User: The target is a DUF4258 domain-containing protein from Euryarchaeota.

Target sequence: MEIYLTEHAKLRLKERNIELNEVVNIIKNPKMKFYDIRNRHLIAIGEREKKEGHYLIIAYDRVREGVEVVTVIDTSKSLEKIVSNRVNNARWIRL

Starting binder: MTVIEQIIDEIKTHSGASQPIAKLLISVLEKNKGSKKMKALAKLKKVESALKKALKSDDEDASVSVVFGGAADLAEIFGVNLNQ

The two are predicted to dock like this:
């Protein structure tokens, strides 16, 4: 499975000091998975291994040879609140 | 139950099954009659073709993207609000 990054995603990984392997691991085994029906992306959420109390929210597309990571968000906010807001507004469909 | 809710429920119940989802979408289009029917039928053909390919390769991310992306496209064609 090939992993592609948009320019935006590359900048976010650099800014937040996020290793590509951490992103790949979360895509392969997410804590939670959604489809963002508004923006038309797959969403994978996982706990950060080396930053306690933080989650990565990864927006990605399935492309011909693999996946393309569109953006990554590092957050320490309550995951329950974030997910509830997005699902209640019918933006994310739980997979 | 909205069209989109039926699609979502069907996917969650039969995640690997392409034909029940396609039949559900066609059934809804027939009931809702179609000043926009031709555009919607063209979209359903593309969804079915892409889903068949994704299922043949056992590509769950592709099949999910095709079905939910297709559902979003149909909602736009019919002016259906996905936020209920």
């Amino acid at each position: 499975m090939e992993i592609y990054l948009t320019e935006h995603a590359k900048l976010r990984l650099k800014e937040r000091n996020i290793e590509l392997n951490e992103v790949v691991n979360i895509i392969k085994n997410p804590k939670m998975k959604f489809y963002d029906i508004r923006n038309r992306h797959l969403i994978a959420i996982g706990e950060r291994e080396k930053k306690e109390g933080h989650y990565l929210i990864i927006a990605y597309d399935r492309v011909r040879e693999g996946v393309e990571v569109v953006t990554v968000i590092d957050t320490s906010k309550s995951l329950e609140k974030i997910v509830s807001n997005r699902v209640n507004n019918a933006r994310w469909i739980r997979l | 139950m909205t069209v989109i809710e039926q699609i979502i429920d069907e996917i969650k119940t039969h995640s690997g099954a392409s034909q029940p989802i396609a039949k559900l979408l066609i059934s809804v289009l027939e009931k809702n009659k179609g000043s926009k029917k031709m555009k919607a039928l063209a979209k359903l053909k593309k969804v079915e073709s892409a889903l068949k390919k994704a299922l043949k390769s056992d590509d769950e991310d592709a099949s999910v993207s095709v079905v939910f992306g297709g559902a979003a496209d149909l909602a736009e064609i019919f002016g259906v609000n996905l936020n209920q």

All structures and binding changes here are computed predictions, unconfirmed by measurement.

I'm tempted to drop D61M/D73V. Would that mean missing a better predicted binder?

Expert: No, drop it; predicted binding declines sharply. In helix 4, binder D61 forms a salt bridge with target K33, hydrogen-bonds to Y60 and packs against L42, Y60 and R62, while binder D73 pairs with target R40. Both swaps remove a charge, and no reliable pose emerges. The starting design remains the template, our best so far.

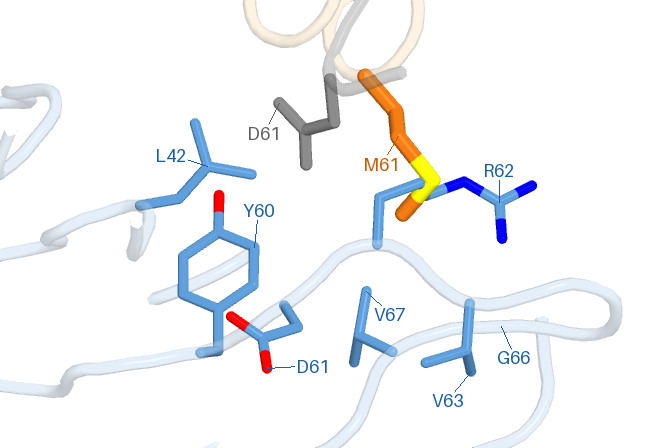
D61M overlaid on the earlier pose near target L42, Y60 and R62, with old side chains gray, new ones orange and target residues blue. Only one of the repeated predictions is pictured each time, with dashes for its possible hydrogen bonds; the text follows the consensus of the predictions, so the two can differ.

User: Would you expect A62L/D73P/L82F to bind more strongly or weakly?

Expert: Much more weakly, in the prediction, with no dependable pose. Binder A62 only grazes target R62, D73 pairs with target R40, and L82 rests on target I37. Proline may disrupt helix 4, but the swaps aren't tested separately.

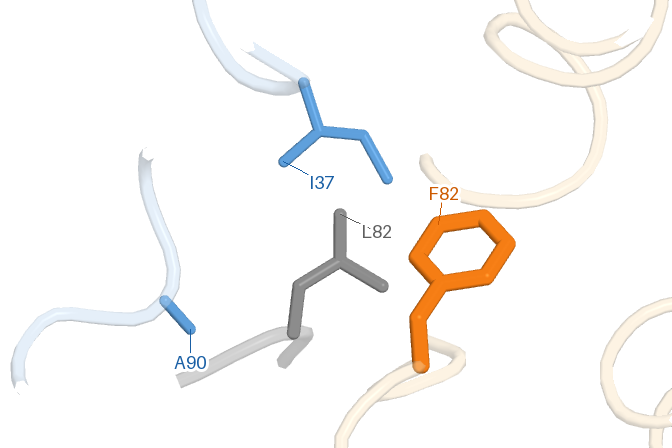
L82F overlaid on the earlier pose near target I37 and A90.

User: What's the verdict on F68I?

Expert: Unfavourable, with weaker predicted binding. Binder F68 spans target Y35 and I93, whereas isoleucine reaches only Y35. The ring's reach probably matters.

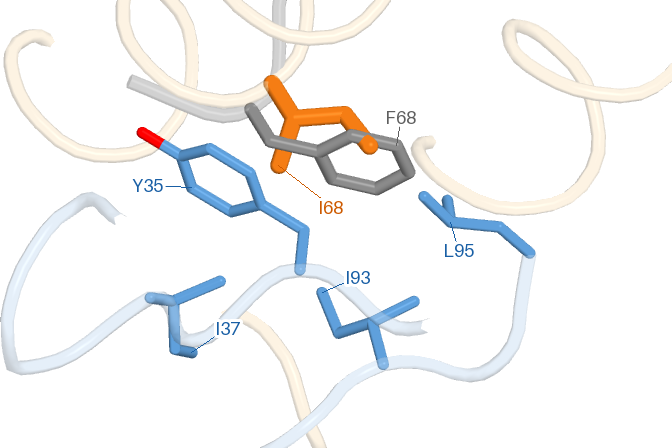
F68I with target Y35, I37, I93 and L95.

User: Should V64I bind better or worse than the template?

Expert: Better; predicted binding improves. Binder V64 contacts target Y35 and L95, and isoleucine contacts L42 and L95 instead. Its extra carbon may fit this hydrophobic patch more snugly. I64 joins the template.

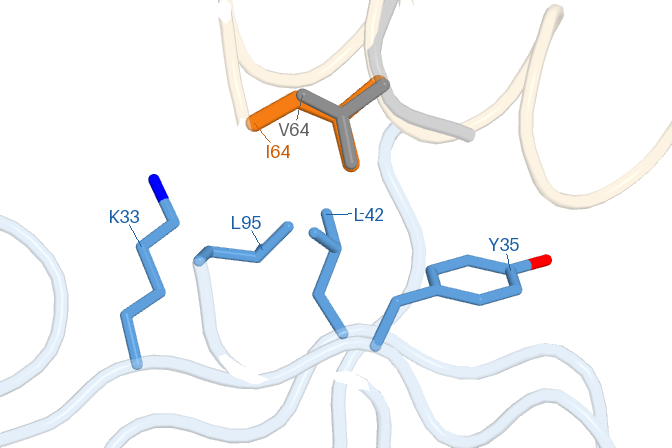
V64I with target K33, Y35, L42 and L95.

User: Does D73R improve the computed affinity?

Expert: Yes, computed affinity improves. That is surprising, because a salt bridge with target R40 gives way to two neighbouring positive charges. Elsewhere, binder Q19 gains packing on target I93 and R94 and a hydrogen bond to R94's backbone. Binder S15 loses its bond to that backbone, and A72 its contacts with R40. A small repositioning may explain the gain better than the local chemistry does. R73 is kept.

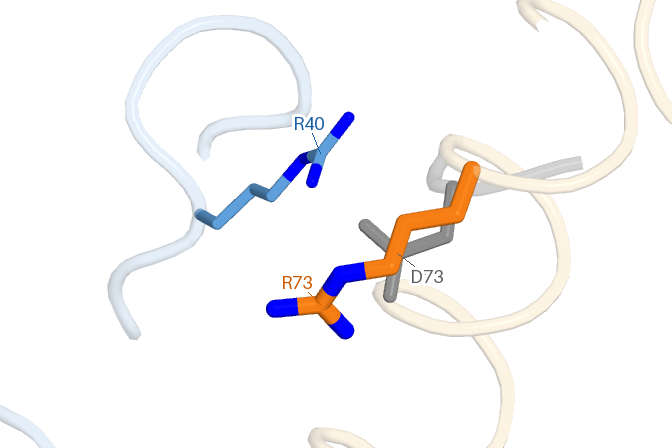
D73R beside target R40.

User: Should S15M/D59Q/A62Y bind worse than the template?

Expert: Yes, far worse by prediction. Binder position 15 stays marginal, and the tyrosine packs against target R62, but Q59 replaces D59's salt bridge to that arginine with a hydrogen bond. Binder D61 also loses packing on target Y60, and I64 on L42, suggesting that helix 4 sits less well.

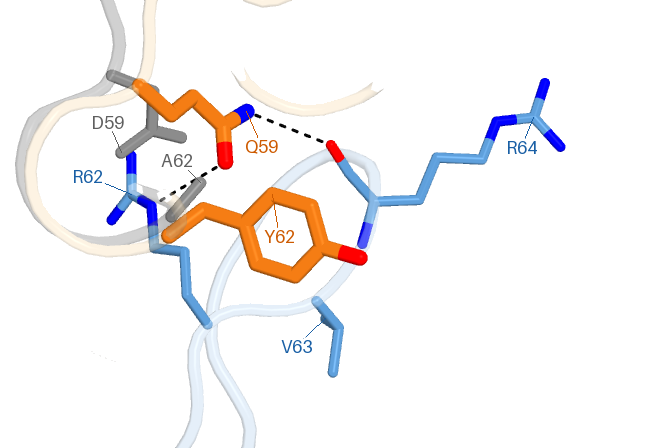
D59Q and A62Y with target R62, V63 and R64.

User: Would dropping H14P/P20A/I21K cost us a better predicted binder?

Expert: No; predicted binding falls steeply, without a credible pose. Binder H14 and P20 hardly meet the target, but I21, in helix 2, nestles against target I37, A90 and I93. A charge in that nonpolar site is one plausible cause, and a proline in helix 1 is another.

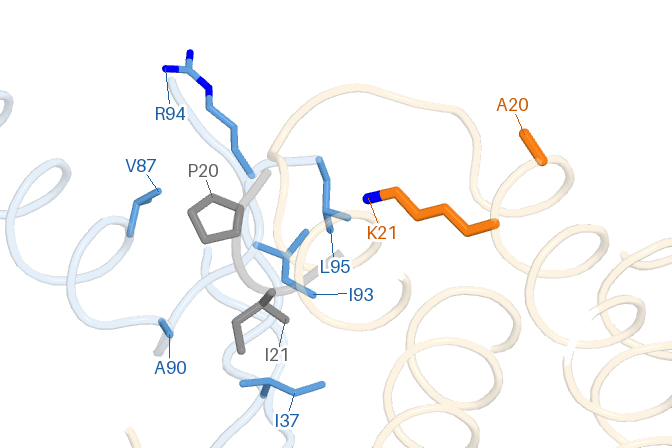
I21K and P20A overlaid on the earlier pose near target I37, V87, A90 and I93.

User: Is I21A/A62E/A72V expected to be stronger or weaker?

Expert: Stronger, the prediction says. Binder A21 keeps all of isoleucine's partners, and neighbouring P20 now packs against target V87, N88 and A90, perhaps because a smaller residue lets helix 2 approach. Binder V72 adds target R40 to its I37 contact, while E62 only brushes target R62. The credit can't be divided, and all three enter the template.

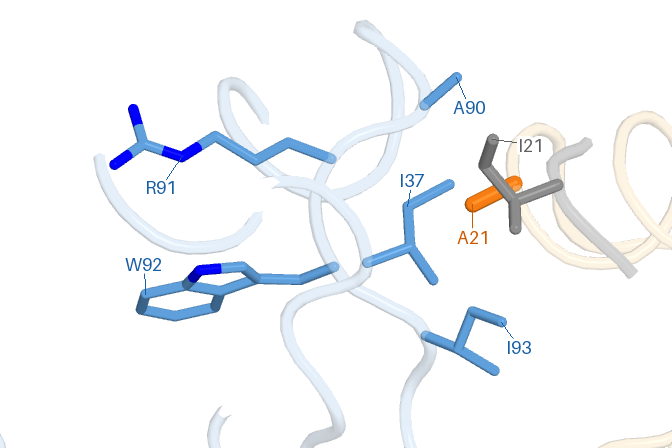
I21A with target I37, A90 and I93.

User: What's the verdict on G16D/Q19S/G69S?

Expert: Neutral; predicted binding is about unchanged. Binder S19 gives up glutamine's hold on target I93 and R94, but D16 makes a backbone-to-backbone hydrogen bond with R94, and S15 packs on target L95. Binder position 69 keeps its backbone bond to target Y35. Gains may offset losses, and the template stays.

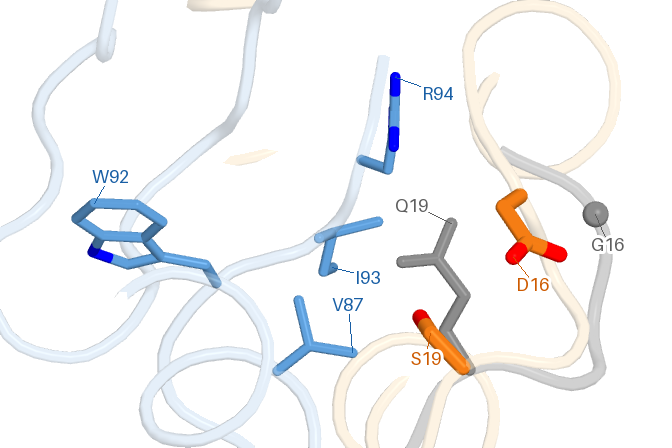
Q19S and G16D with target V87, I93 and R94.

User: Should L24K/S65Q do better or worse than the template?

Expert: Better; modelled binding improves. Both binder positions start with only glancing contacts. K24, in helix 2, now packs on target A90, and Q65, in helix 4, packs on target R62 and hydrogen-bonds to its backbone. Long side chains with polar tips seem suited to these edges. Both carry forward.

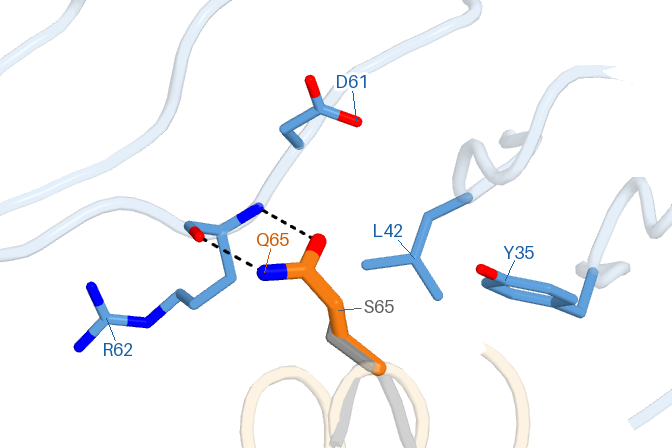
S65Q with target Y35, L42, D61 and R62.

User: Does I64L/F68H raise the predicted affinity?

Expert: No, predicted affinity drops heavily, and no trustworthy pose remains. Binder I64 covers target L42 and L95, and F68 by now covers Y35, I93 and L95. Leucine branches differently and histidine is smaller and more polar, so either could disturb this hydrophobic centre.

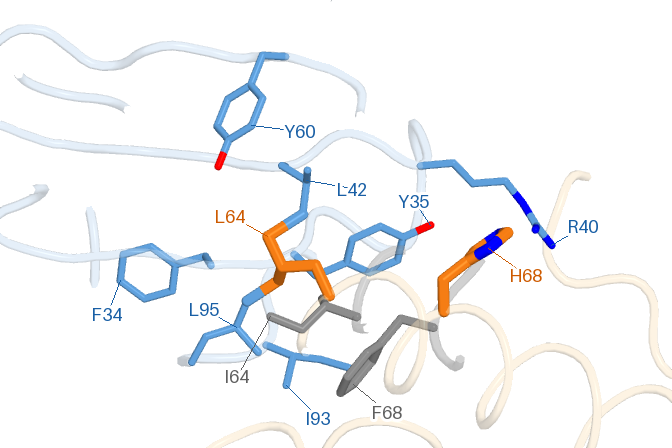
I64L and F68H overlaid on the earlier pose near target Y35, L42, I93 and L95.

User: Should D61E/F68W/N83D bind worse than the template?

Expert: Yes, it is predicted to be much worse. Binder E61 keeps its links to target K33, L42 and Y60 but loses R62. W68 loses target L95, and position 83 loses its faint touch on R38. Binder P20, A22 and I64 also lose packing on target N88, I93 and L42, respectively. The larger side chains may prop the surfaces apart.

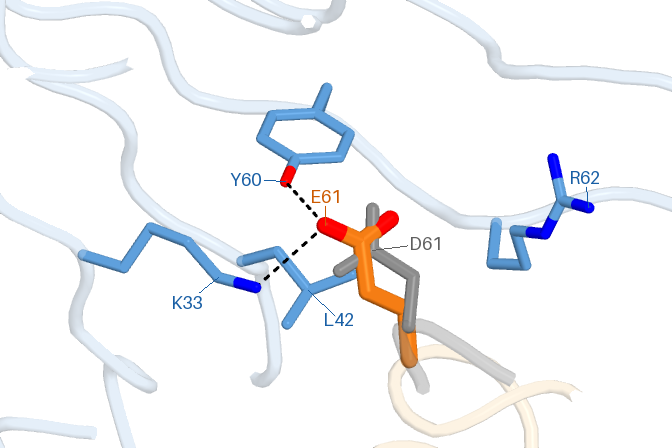
D61E with target K33, L42, Y60 and R62.

User: If I skip Q19D/E62M/I64D, am I missing a better predicted binder?

Expert: No, predicted binding declines. Binder D19 gains a salt bridge with target R94 and trades I93 for V87, M62 packs on target R62, and binder G16 bonds to R94's backbone. However, D64 loses target L42 and puts a charge against L95, while binder Q65 shifts its packing from R62 to L42. That charge in a hydrophobic patch may outweigh the new contacts.

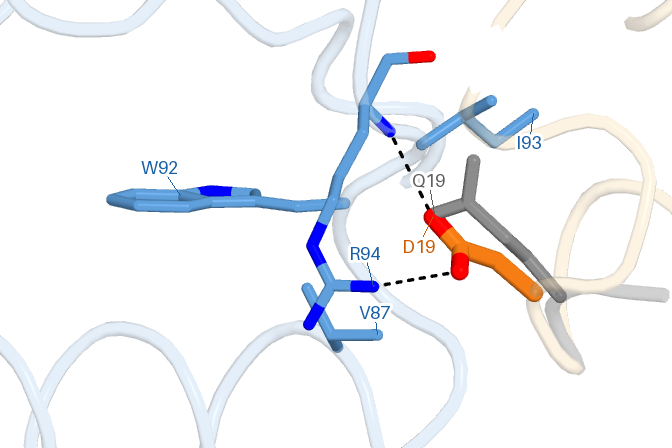
Q19D with target V87, I93 and R94.

User: On the current template, would you expect F68I to be stronger or weaker?

Expert: Far weaker, as modelled. Isoleucine keeps target Y35 but loses I93 and L95. Binder A22 also comes off target I93, and I64 exchanges L42 for Y35. The drop exceeds that of the earlier round, perhaps because more packing now depends on the ring.

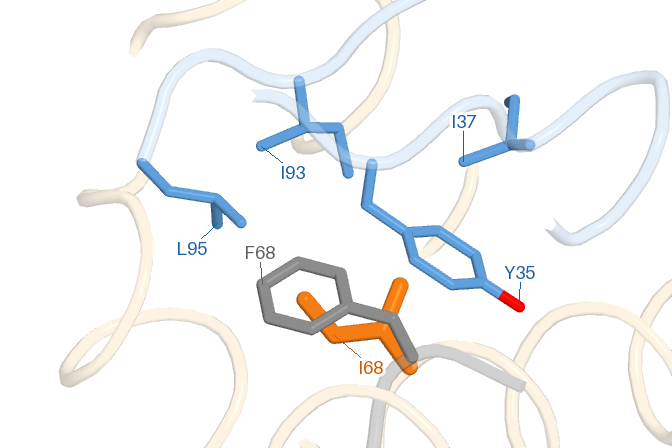
F68I with target Y35, I37, I93 and L95.

User: What's the verdict on A22Q?

Expert: Unfavourable; predicted binding weakens. Both versions of this helix 2 binder residue pack on target I93, so the contacts don't explain it. A larger, polar side chain may suit that spot poorly.

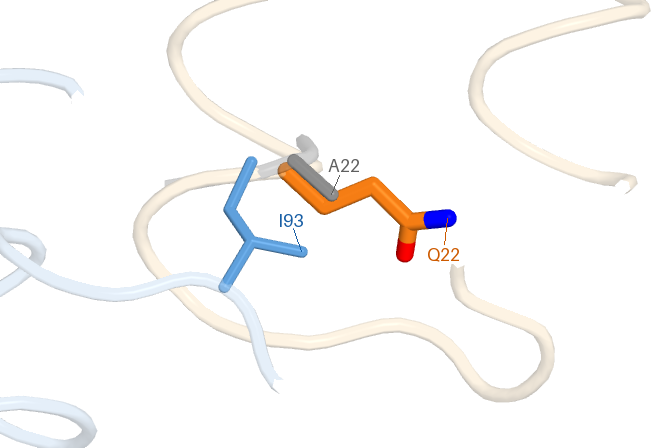
A22Q beside target I93.

User: Should R73Y bind better or worse?

Expert: Worse; predicted binding drops. In this template, binder R73 packs against target R40 despite their like charges, whereas tyrosine finds no lasting contact. Arginine's flexible reach may be what helps.

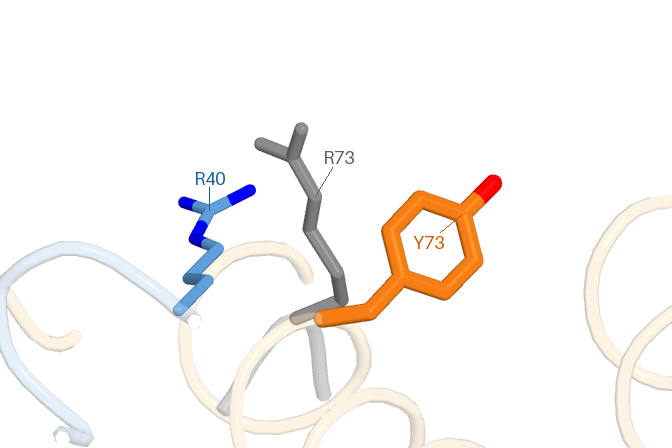
R73Y beside target R40.

User: Does K24L/E76L improve the predicted affinity?

Expert: No, predicted affinity drops. Binder L24 only skims target I37 and A90, and L76 forfeits the salt bridge from helix 4 to target R40. Binder F68 also loses target L95. New packing by binder H14, L25 and I64, on target L95, I37 and Y35 respectively, apparently doesn't compensate.

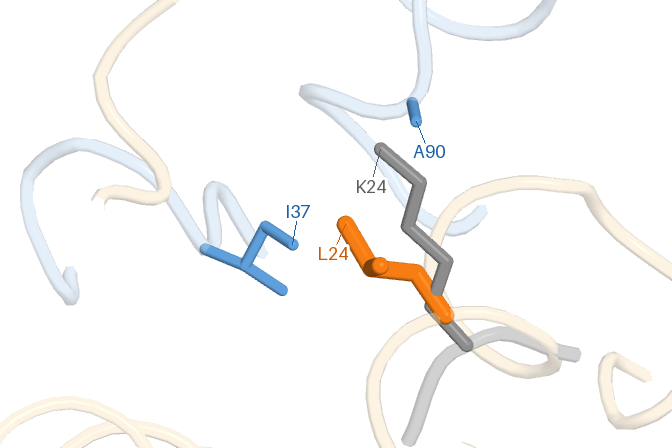
K24L with target I37 and A90.

User: Which design is best overall, and what does this target want?

Expert: The best carries I21A/L24K/A62E/V64I/S65Q/A72V/D73R. It is predicted to bind far better than the starting design, with a confidently modelled interface.

Final binder: MTVIEQIIDEIKTHSGASQPAAKKLISVLEKNKGSKKMKALAKLKKVESALKKALKSDDEDESIQVVFGGAVRLAEIFGVNLNQ

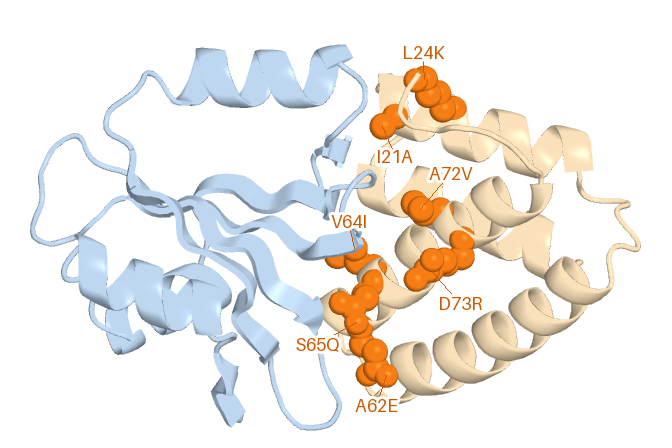
The final complex, with the target pale blue, the binder pale orange and changed side chains as orange spheres.

The predictions favor a closely fitted hydrophobic centre, with binder I64 and F68 covering target Y35, L42, I93 and L95. Beside it, they favor compact binder residues, P20, A21 and A22, against the patch formed by target I37, V87, A90 and I93, with binder V72 and L82 also resting on I37.

Around the rim, the favored design keeps acidic binder residues facing target bases: D61 with K33, D59 with R62, and E76 with R40. Long polar binder side chains fill the edges: Q19 and Q65 reach the backbones of target R94 and R62, K24 lies on A90, and R73 packs on R40, although charge pairing alone would argue against it.

The predictions discourage isoleucine at binder position 68, glutamine at 22 and tyrosine at 73. Less certainly, since these swaps come in groups, they discourage charges at 21 or 64, histidine or tryptophan at 68, prolines at 14 or 73, and replacing the acids at 59, 61 or 76.